The target is a prolyl-tRNA synthetase associated domain-containing protein from the Terrabacteria group.

Target sequence: MNKQEIFDFVDKQEIWHEVTEHEAAFTMEEALNMEMPYPDREAKNLFVRDDKKQNYYLITVCGPKRVQLKEFKKAQGTRRLSFASAEDLKEMLDVLPGSVSPLGLLNNEECNVKLFLDEEFVQGSGIIGIHPNENTATIWMKTEDLLTMIRRHGNEAQVVEL

Starting minibinder sequence: SDQEEASELILKVARIAKKIVKKDPKKHRAVLLVIWDILPNPVRMTLARAIKKHGDNIEDIVLDLFQVAQPQMDQKELAKILRRIIKELKKLQ

In silico complex, binder last:
């Protein structure tokens, strides 16, 4: 699913959502002046794999946090982790660099990428902001609705403290 | 590995950026513009997000930016980008 296919899919779910379009800015000042309706709910995404290339994880984390893969390994009991390759991104999620999103899991035909979602996204407003597989927009939705969509697709999803 | 080399270069960018801004805080914007100008378009909004979240902390801006961007890029091409950033940042020293 590309950007438009994601919009059509989300529209069909009949859930509350908002879309913020943010075209490529010509200058850094234009990019900094873009307003987001829920700026504390924007997600960062890390696509990782283990050292045997057998287990793949998408780590979705709230804004200012940095995920240290060594600490994540200890907390979740994984093998040693590294970032997945550009080839993995294309083959497993069908997304371009810079556009990784939990909605990319809807392209994961094998359903073998596990989502680890920061518990902060289920706290407070319960809103998450994610890309529609392209970084030119952000979809805002209830985190629980996102988890429902991903689990219905067939991927494992776990809410974790990050 | 290529990923380890890129990771080391990210840390070097962060250290050089921090050193420049610590010596002369007025160069904060100039450092960010160097990075902005060299980054590919898909990654530029990630920089803008990091700036909004971390404010004046140039080290955290760089680390957050590349924590998001590195997993989504070819590691050899990322290393080339990082080396170009380092070269241009040294001109601000």

None of these binders has been made or tested, so all structures and binding effects are predictions.

The first variant carries the replacements R49E and Q72L. Binder R49, in helix 3, forms a salt bridge with target E42, while Q72, in helix 4, lies against the target's P97–V100 loop and hydrogen-bonds to its backbone. Set against the starting design, the variant is a weaker predicted binder. It has no reliable docked position, plausibly because glutamate repels E42 and leucine's side chain cannot hydrogen-bond. The start remains the template, the best design so far and the basis of the next variant.

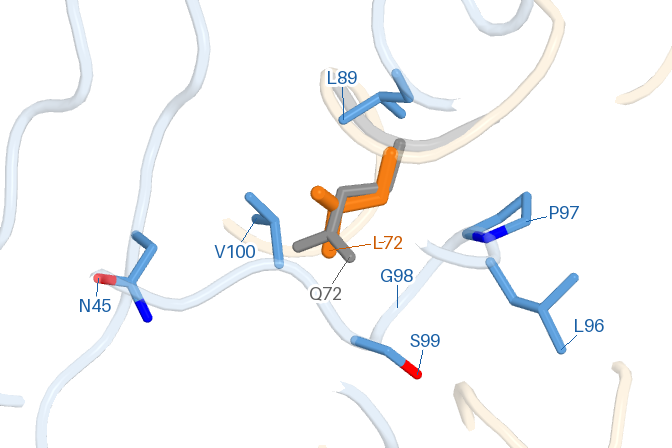
Q72L beside the target's P97–V100 loop, with the old side chain gray, the new one orange and target residues blue. In every panel, a dashed line is a polar contact in that particular model; only those that persist from model to model count as bonds in the text.

Q3E changes a helix 1 glutamine that touches target S82 and F83. The replacement is predicted to be inconsequential and is not kept. Glutamate retains the S82 contact and a hydrogen bond to the F83 backbone, which may suffice here.

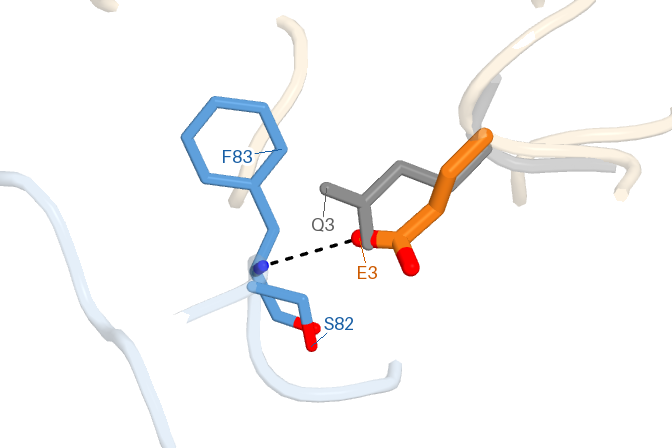
Q3E beside target S82 and F83.

In helix 2, R29H replaces an arginine salt-bridged to target E29. It produces essentially no change in modelled binding, and the template stands. Histidine hydrogen-bonds to E29, apparently an adequate substitute.

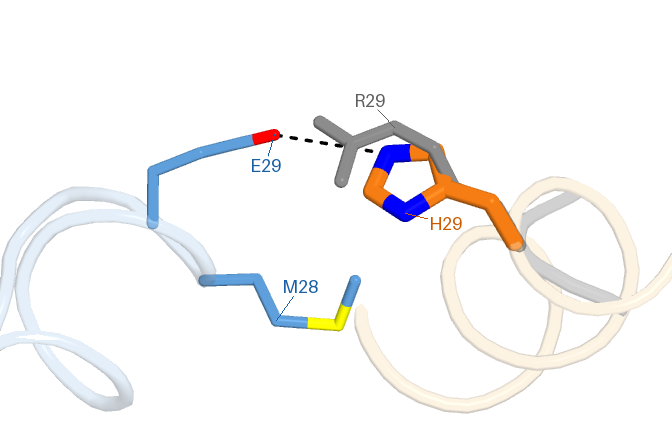
R29H with target M28 and E29.

L63N and Q72F alter helix 4, where L63 rests on target R66 and Q72 holds the P97–V100 loop. This variant shows reduced predicted binding, and its placement is uncertain. Phenylalanine lacks glutamine's hydrogen-bonding amide, a likely cost, though L63N may contribute.

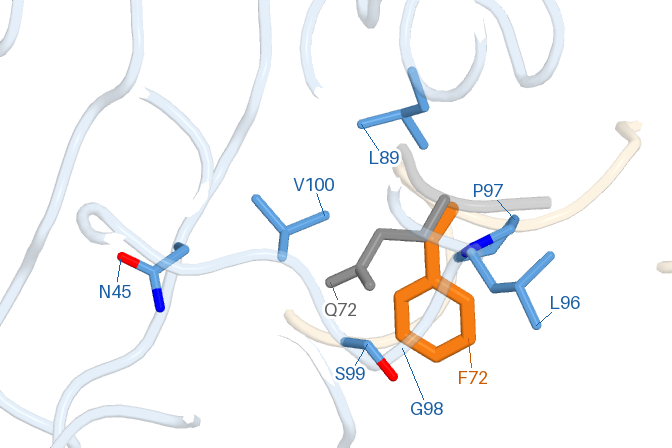
Q72F near target N45 and the P97–V100 loop.

Q3N, D64P and Q72Y change residues that meet target F83, K44 and the P97–V100 loop, respectively. Compared with the template, the variant is expected to bind more weakly. No dependable complex emerges. Proline cannot keep the salt bridge to K44 and may distort helix 4, but its effect is not isolated.

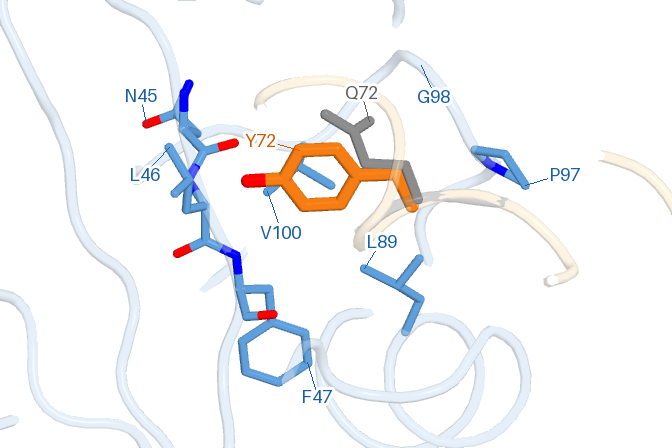
Q72Y, laid onto the template's pose, near target N45, P97, G98 and V100.

V43F enlarges a helix 3 residue that only grazes target N135. For predicted binding it is highly beneficial, and this variant becomes the template. F43 lies against target P97 and G98, and binder Q67 gains a hydrogen bond to target K44. Proline and glycine probably offer the aromatic ring a surface that valine is too short to reach.

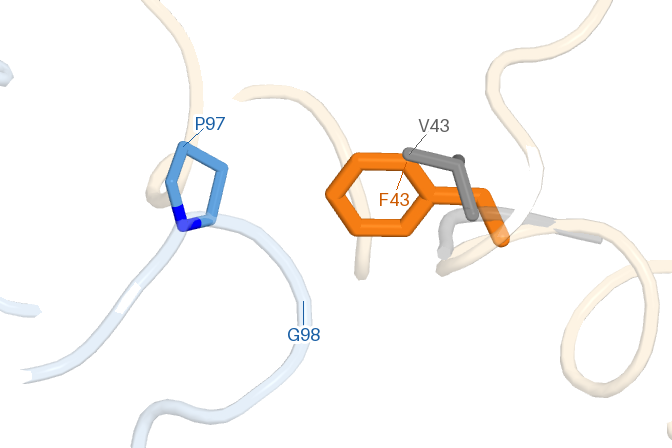
V43F with target P97 and G98.

L32F and F43S change binder L32, which touches target M28 from helix 2, and the ring covering target P97 and G98. Together they produce a loss in computed binding. F32 still meets M28, whereas S43 makes no lasting contact, so the missing ring is the likelier cause.

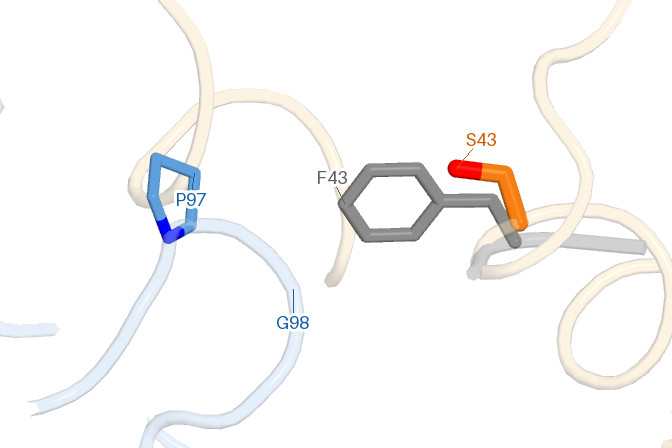
F43S with target P97 and G98.

Q3V, P71Q and Q72V involve the binder's contacts with target F83, shared by Q3 and helix 4's P71, and with the P97–V100 loop. The variant shows sharply reduced predicted binding and cannot be placed reliably. Losing the Q72 amide may again matter, although any of the replacements could contribute.

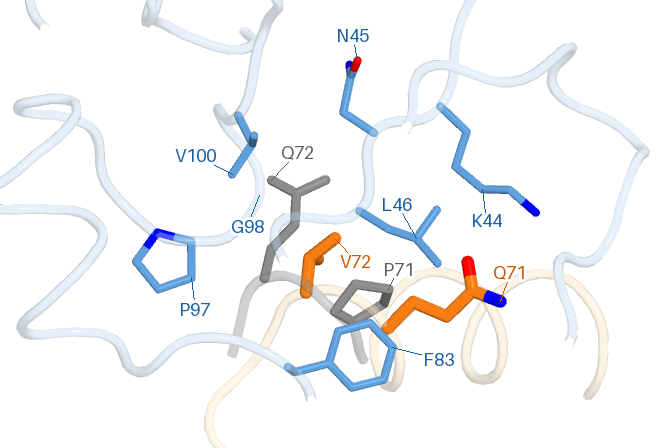
Q72V and P71Q near target L46, F83, P97 and V100.

L32D and F43R put charges where the binder covers target M28 and P97–G98. Set against the template, this is a far weaker predicted binder. Its docking is unresolved, but both patches are largely nonpolar and probably cannot repay the cost of stripping water from charged groups.

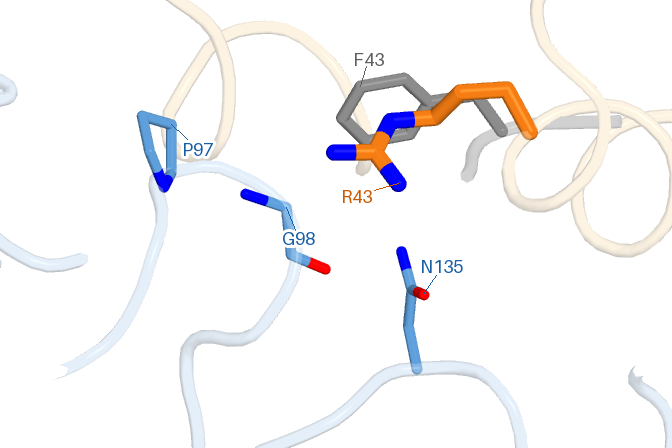
F43R near target P97, G98 and N135.

D64E, Q67W and Q72Y all fall in helix 4, where D64 and Q67 bond to target K44 and Q72 to the backbone of target G98 and S99. The combination is very harmful to modelled binding. With no trustworthy structure, one can only suspect that larger side chains disrupt these polar contacts.

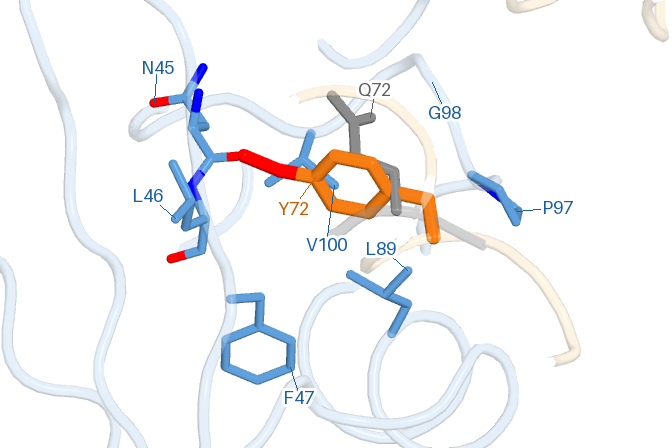
Q72Y among target N45, L89, P97, G98 and V100.

W36V shrinks a helix 2 tryptophan spanning target T27, M28 and A31, while L63Y changes the leucine on target R66. Introduced into the template, they produce a predicted loss in binding. Y63 keeps its partner, but V36 reaches only M28, and binder R29 and L32 lose hold of that methionine. Poorer coverage of this target helix likely outweighs new contacts from binder L47 and R49.

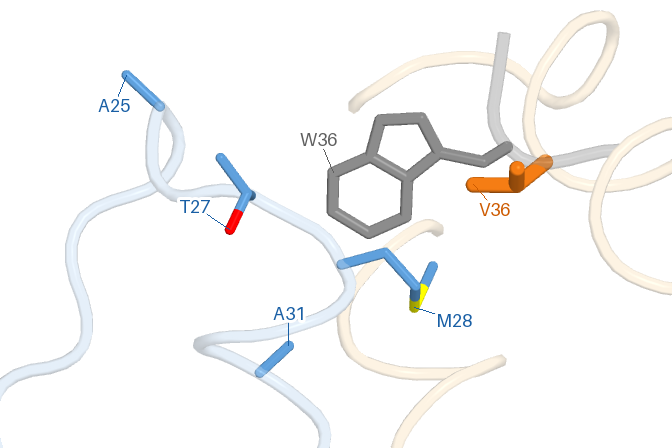
W36V beside target T27, M28 and A31.

R29A and Q67T shorten the arginine on target M28 and E29 and the glutamine on target K44 and R66. This variant shows greatly reduced computed binding. A29 has no stable contact, and T67 touches R66 without bonding to K44. Either loss, or both, could be responsible.

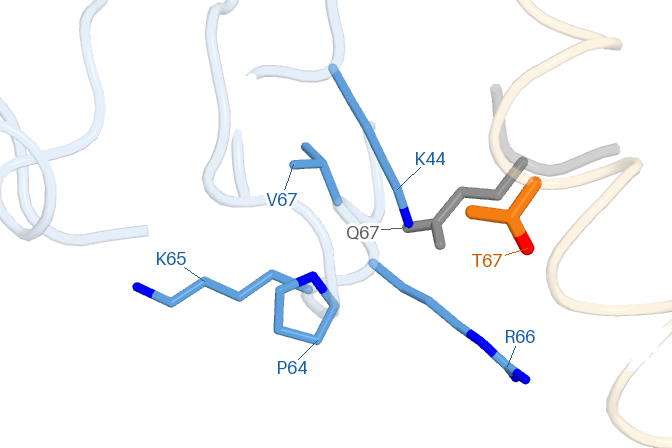
Q67T near target K44, R66 and V67.

K53G removes a helix 3 side chain resting on target P64, and D60E lengthens a helix 4 acid paired with target R66. The variant is a much stronger predicted binder and becomes the template. E60 keeps the salt bridge, and while G53 hardly reaches P64, binder H54 now hydrogen-bonds to that proline's backbone. Binder D64 and Q67 gain packing against target R66 and V67, respectively, though Q67 loses its bond to target K44. The pair may let the binder settle better against this loop.

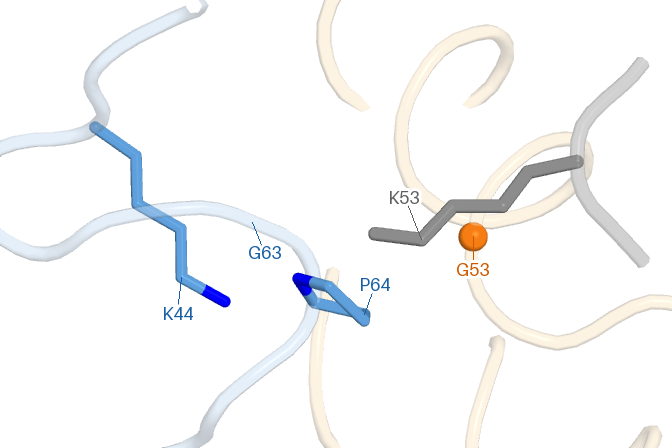
K53G near target K44, G63 and P64.

A48F enlarges a helix 3 alanine facing target A31. For predicted binding it is inconsequential, so alanine stays. The ring additionally reaches target L32, M34 and M36, but binder M45 and K52 give up packing in the same area, which may cancel the gain.

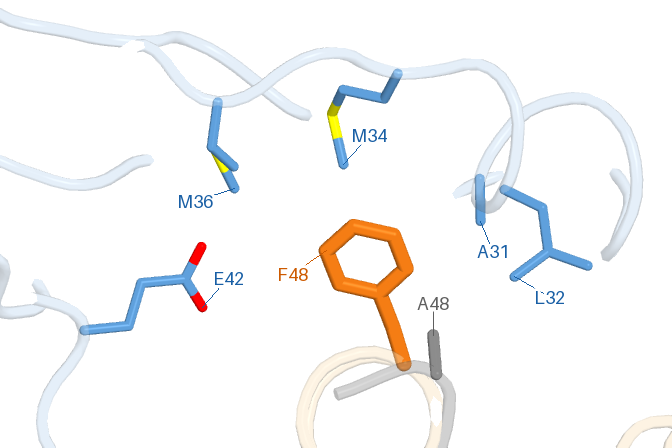
A48F with target A31, L32, M34 and M36.

L33D, P71S and Q75A change a helix 2 leucine on target M28, the proline on target F83, and a helix 5 glutamine with no regular partner. They produce a gain in modelled binding, and all enter the template. S71 touches target L46 and F83, and both it and binder Q72 hydrogen-bond to the backbone of target N45. D33 scarcely meets M28, and binder R29 loses its salt bridge. Serine seems the likeliest contributor, adding a hydroxyl and perhaps relaxing helix 4, but it is not tested alone.

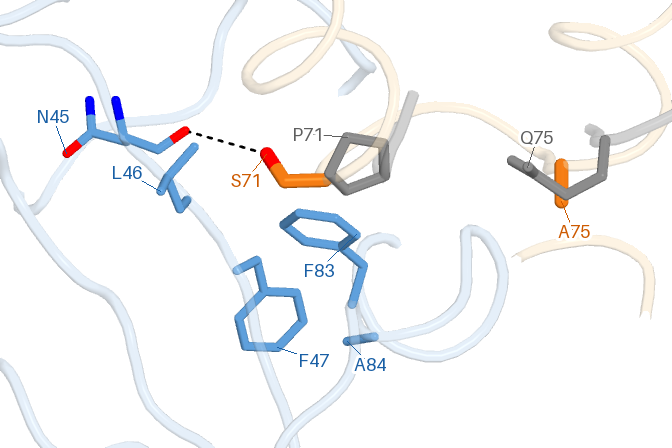
P71S and Q75A with target N45, L46 and F83.

K52R and H54R alter helix 3 residues that bond to the target backbone, K52 at L32 and M34, and H54 at P64. The variant shows reduced predicted binding. R52 trades its backbone bonds for a salt bridge with target E42, which binder R49 loses. R54 keeps the P64 bond but approaches target K44 and R66, so both competition and repulsion may be at work.

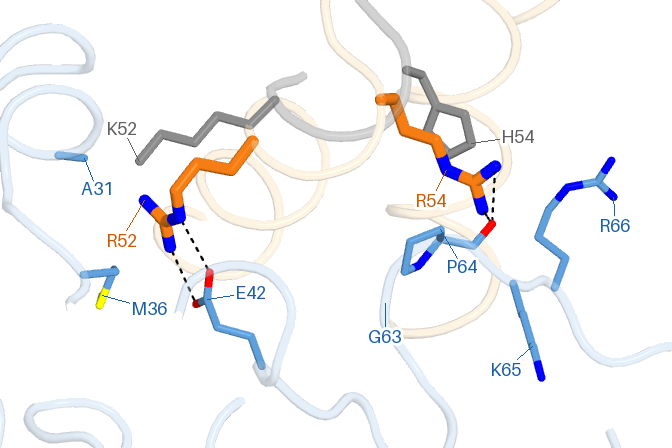
H54R and K52R near target M36, E42, P64 and R66.

I51V trims a helix 3 residue lying against target L32. The variant is an equivalent predicted binder and is not adopted. Valine preserves the contact, suggesting that isoleucine's extra carbon is dispensable.

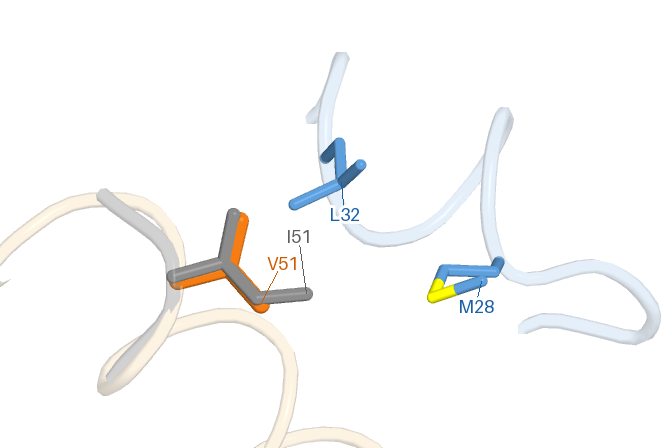
I51V beside target M28 and L32.

A48I, L63V and S71Q change the binder's contacts with target A31, R66 and the N45/L46/F83 patch, respectively. For computed binding, the combination is very harmful. All keep their partners, with I48 also reaching target L32 and Q71 bonding to the target F47 backbone. Binder M45 leaves target A31 and M34, but it also does so with the neutral A48F, so the contacts do not readily explain so large a loss.

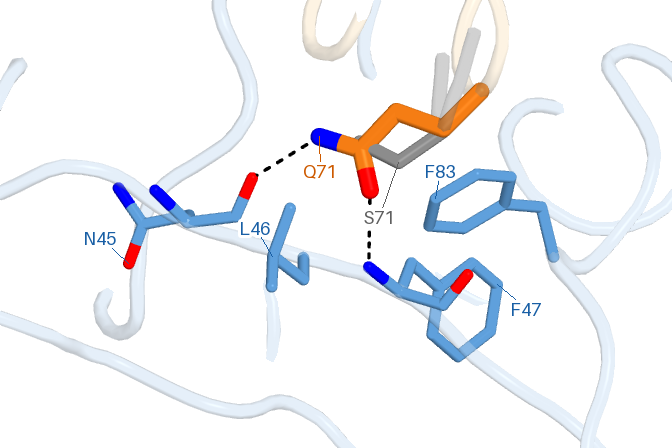
S71Q with target N45, L46, F47 and F83.

The best design overall carries L33D, V43F, K53G, D60E, P71S and Q75A. Its complex is modelled with confidence, and it is predicted to bind far better than the start.

Final sequence: SDQEEASELILKVARIAKKIVKKDPKKHRAVLDVIWDILPNPFRMTLARAIKGHGDNIEEIVLDLFQVAQSQMDAKELAKILRRIIKELKKLQ

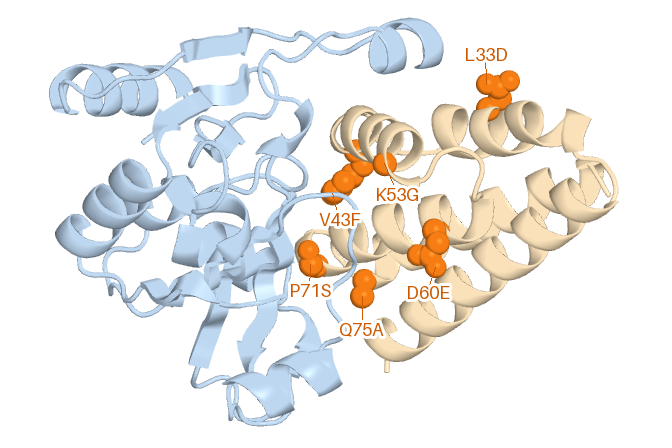
The final complex, with the target pale blue, the binder pale orange and side chains that differ from the start as orange spheres.

The predictions favor a binder that covers the target's nonpolar patches and hydrogen-bonds to its exposed backbone. The clearest preference is for phenylalanine at binder position 43, over target P97 and G98. Around target M28 and A31, they favor bulky W36 and a hydrophobic residue at binder position 32, while extra bulk at 48 brings no benefit.

The polar preferences rest on combined replacements and are less certain. They point to binder S71 and Q72 for the target backbone at N45 and G98, K52 for that at L32 and M34, and H54, with glycine beside it, for that at P64. Binder E60, D64 and Q67 suit the basic patch at target K44 and R66. The predictions argue against adding positive charge near that patch, placing a small or charged residue at binder position 43, or exchanging Q72 for an aliphatic or aromatic side chain.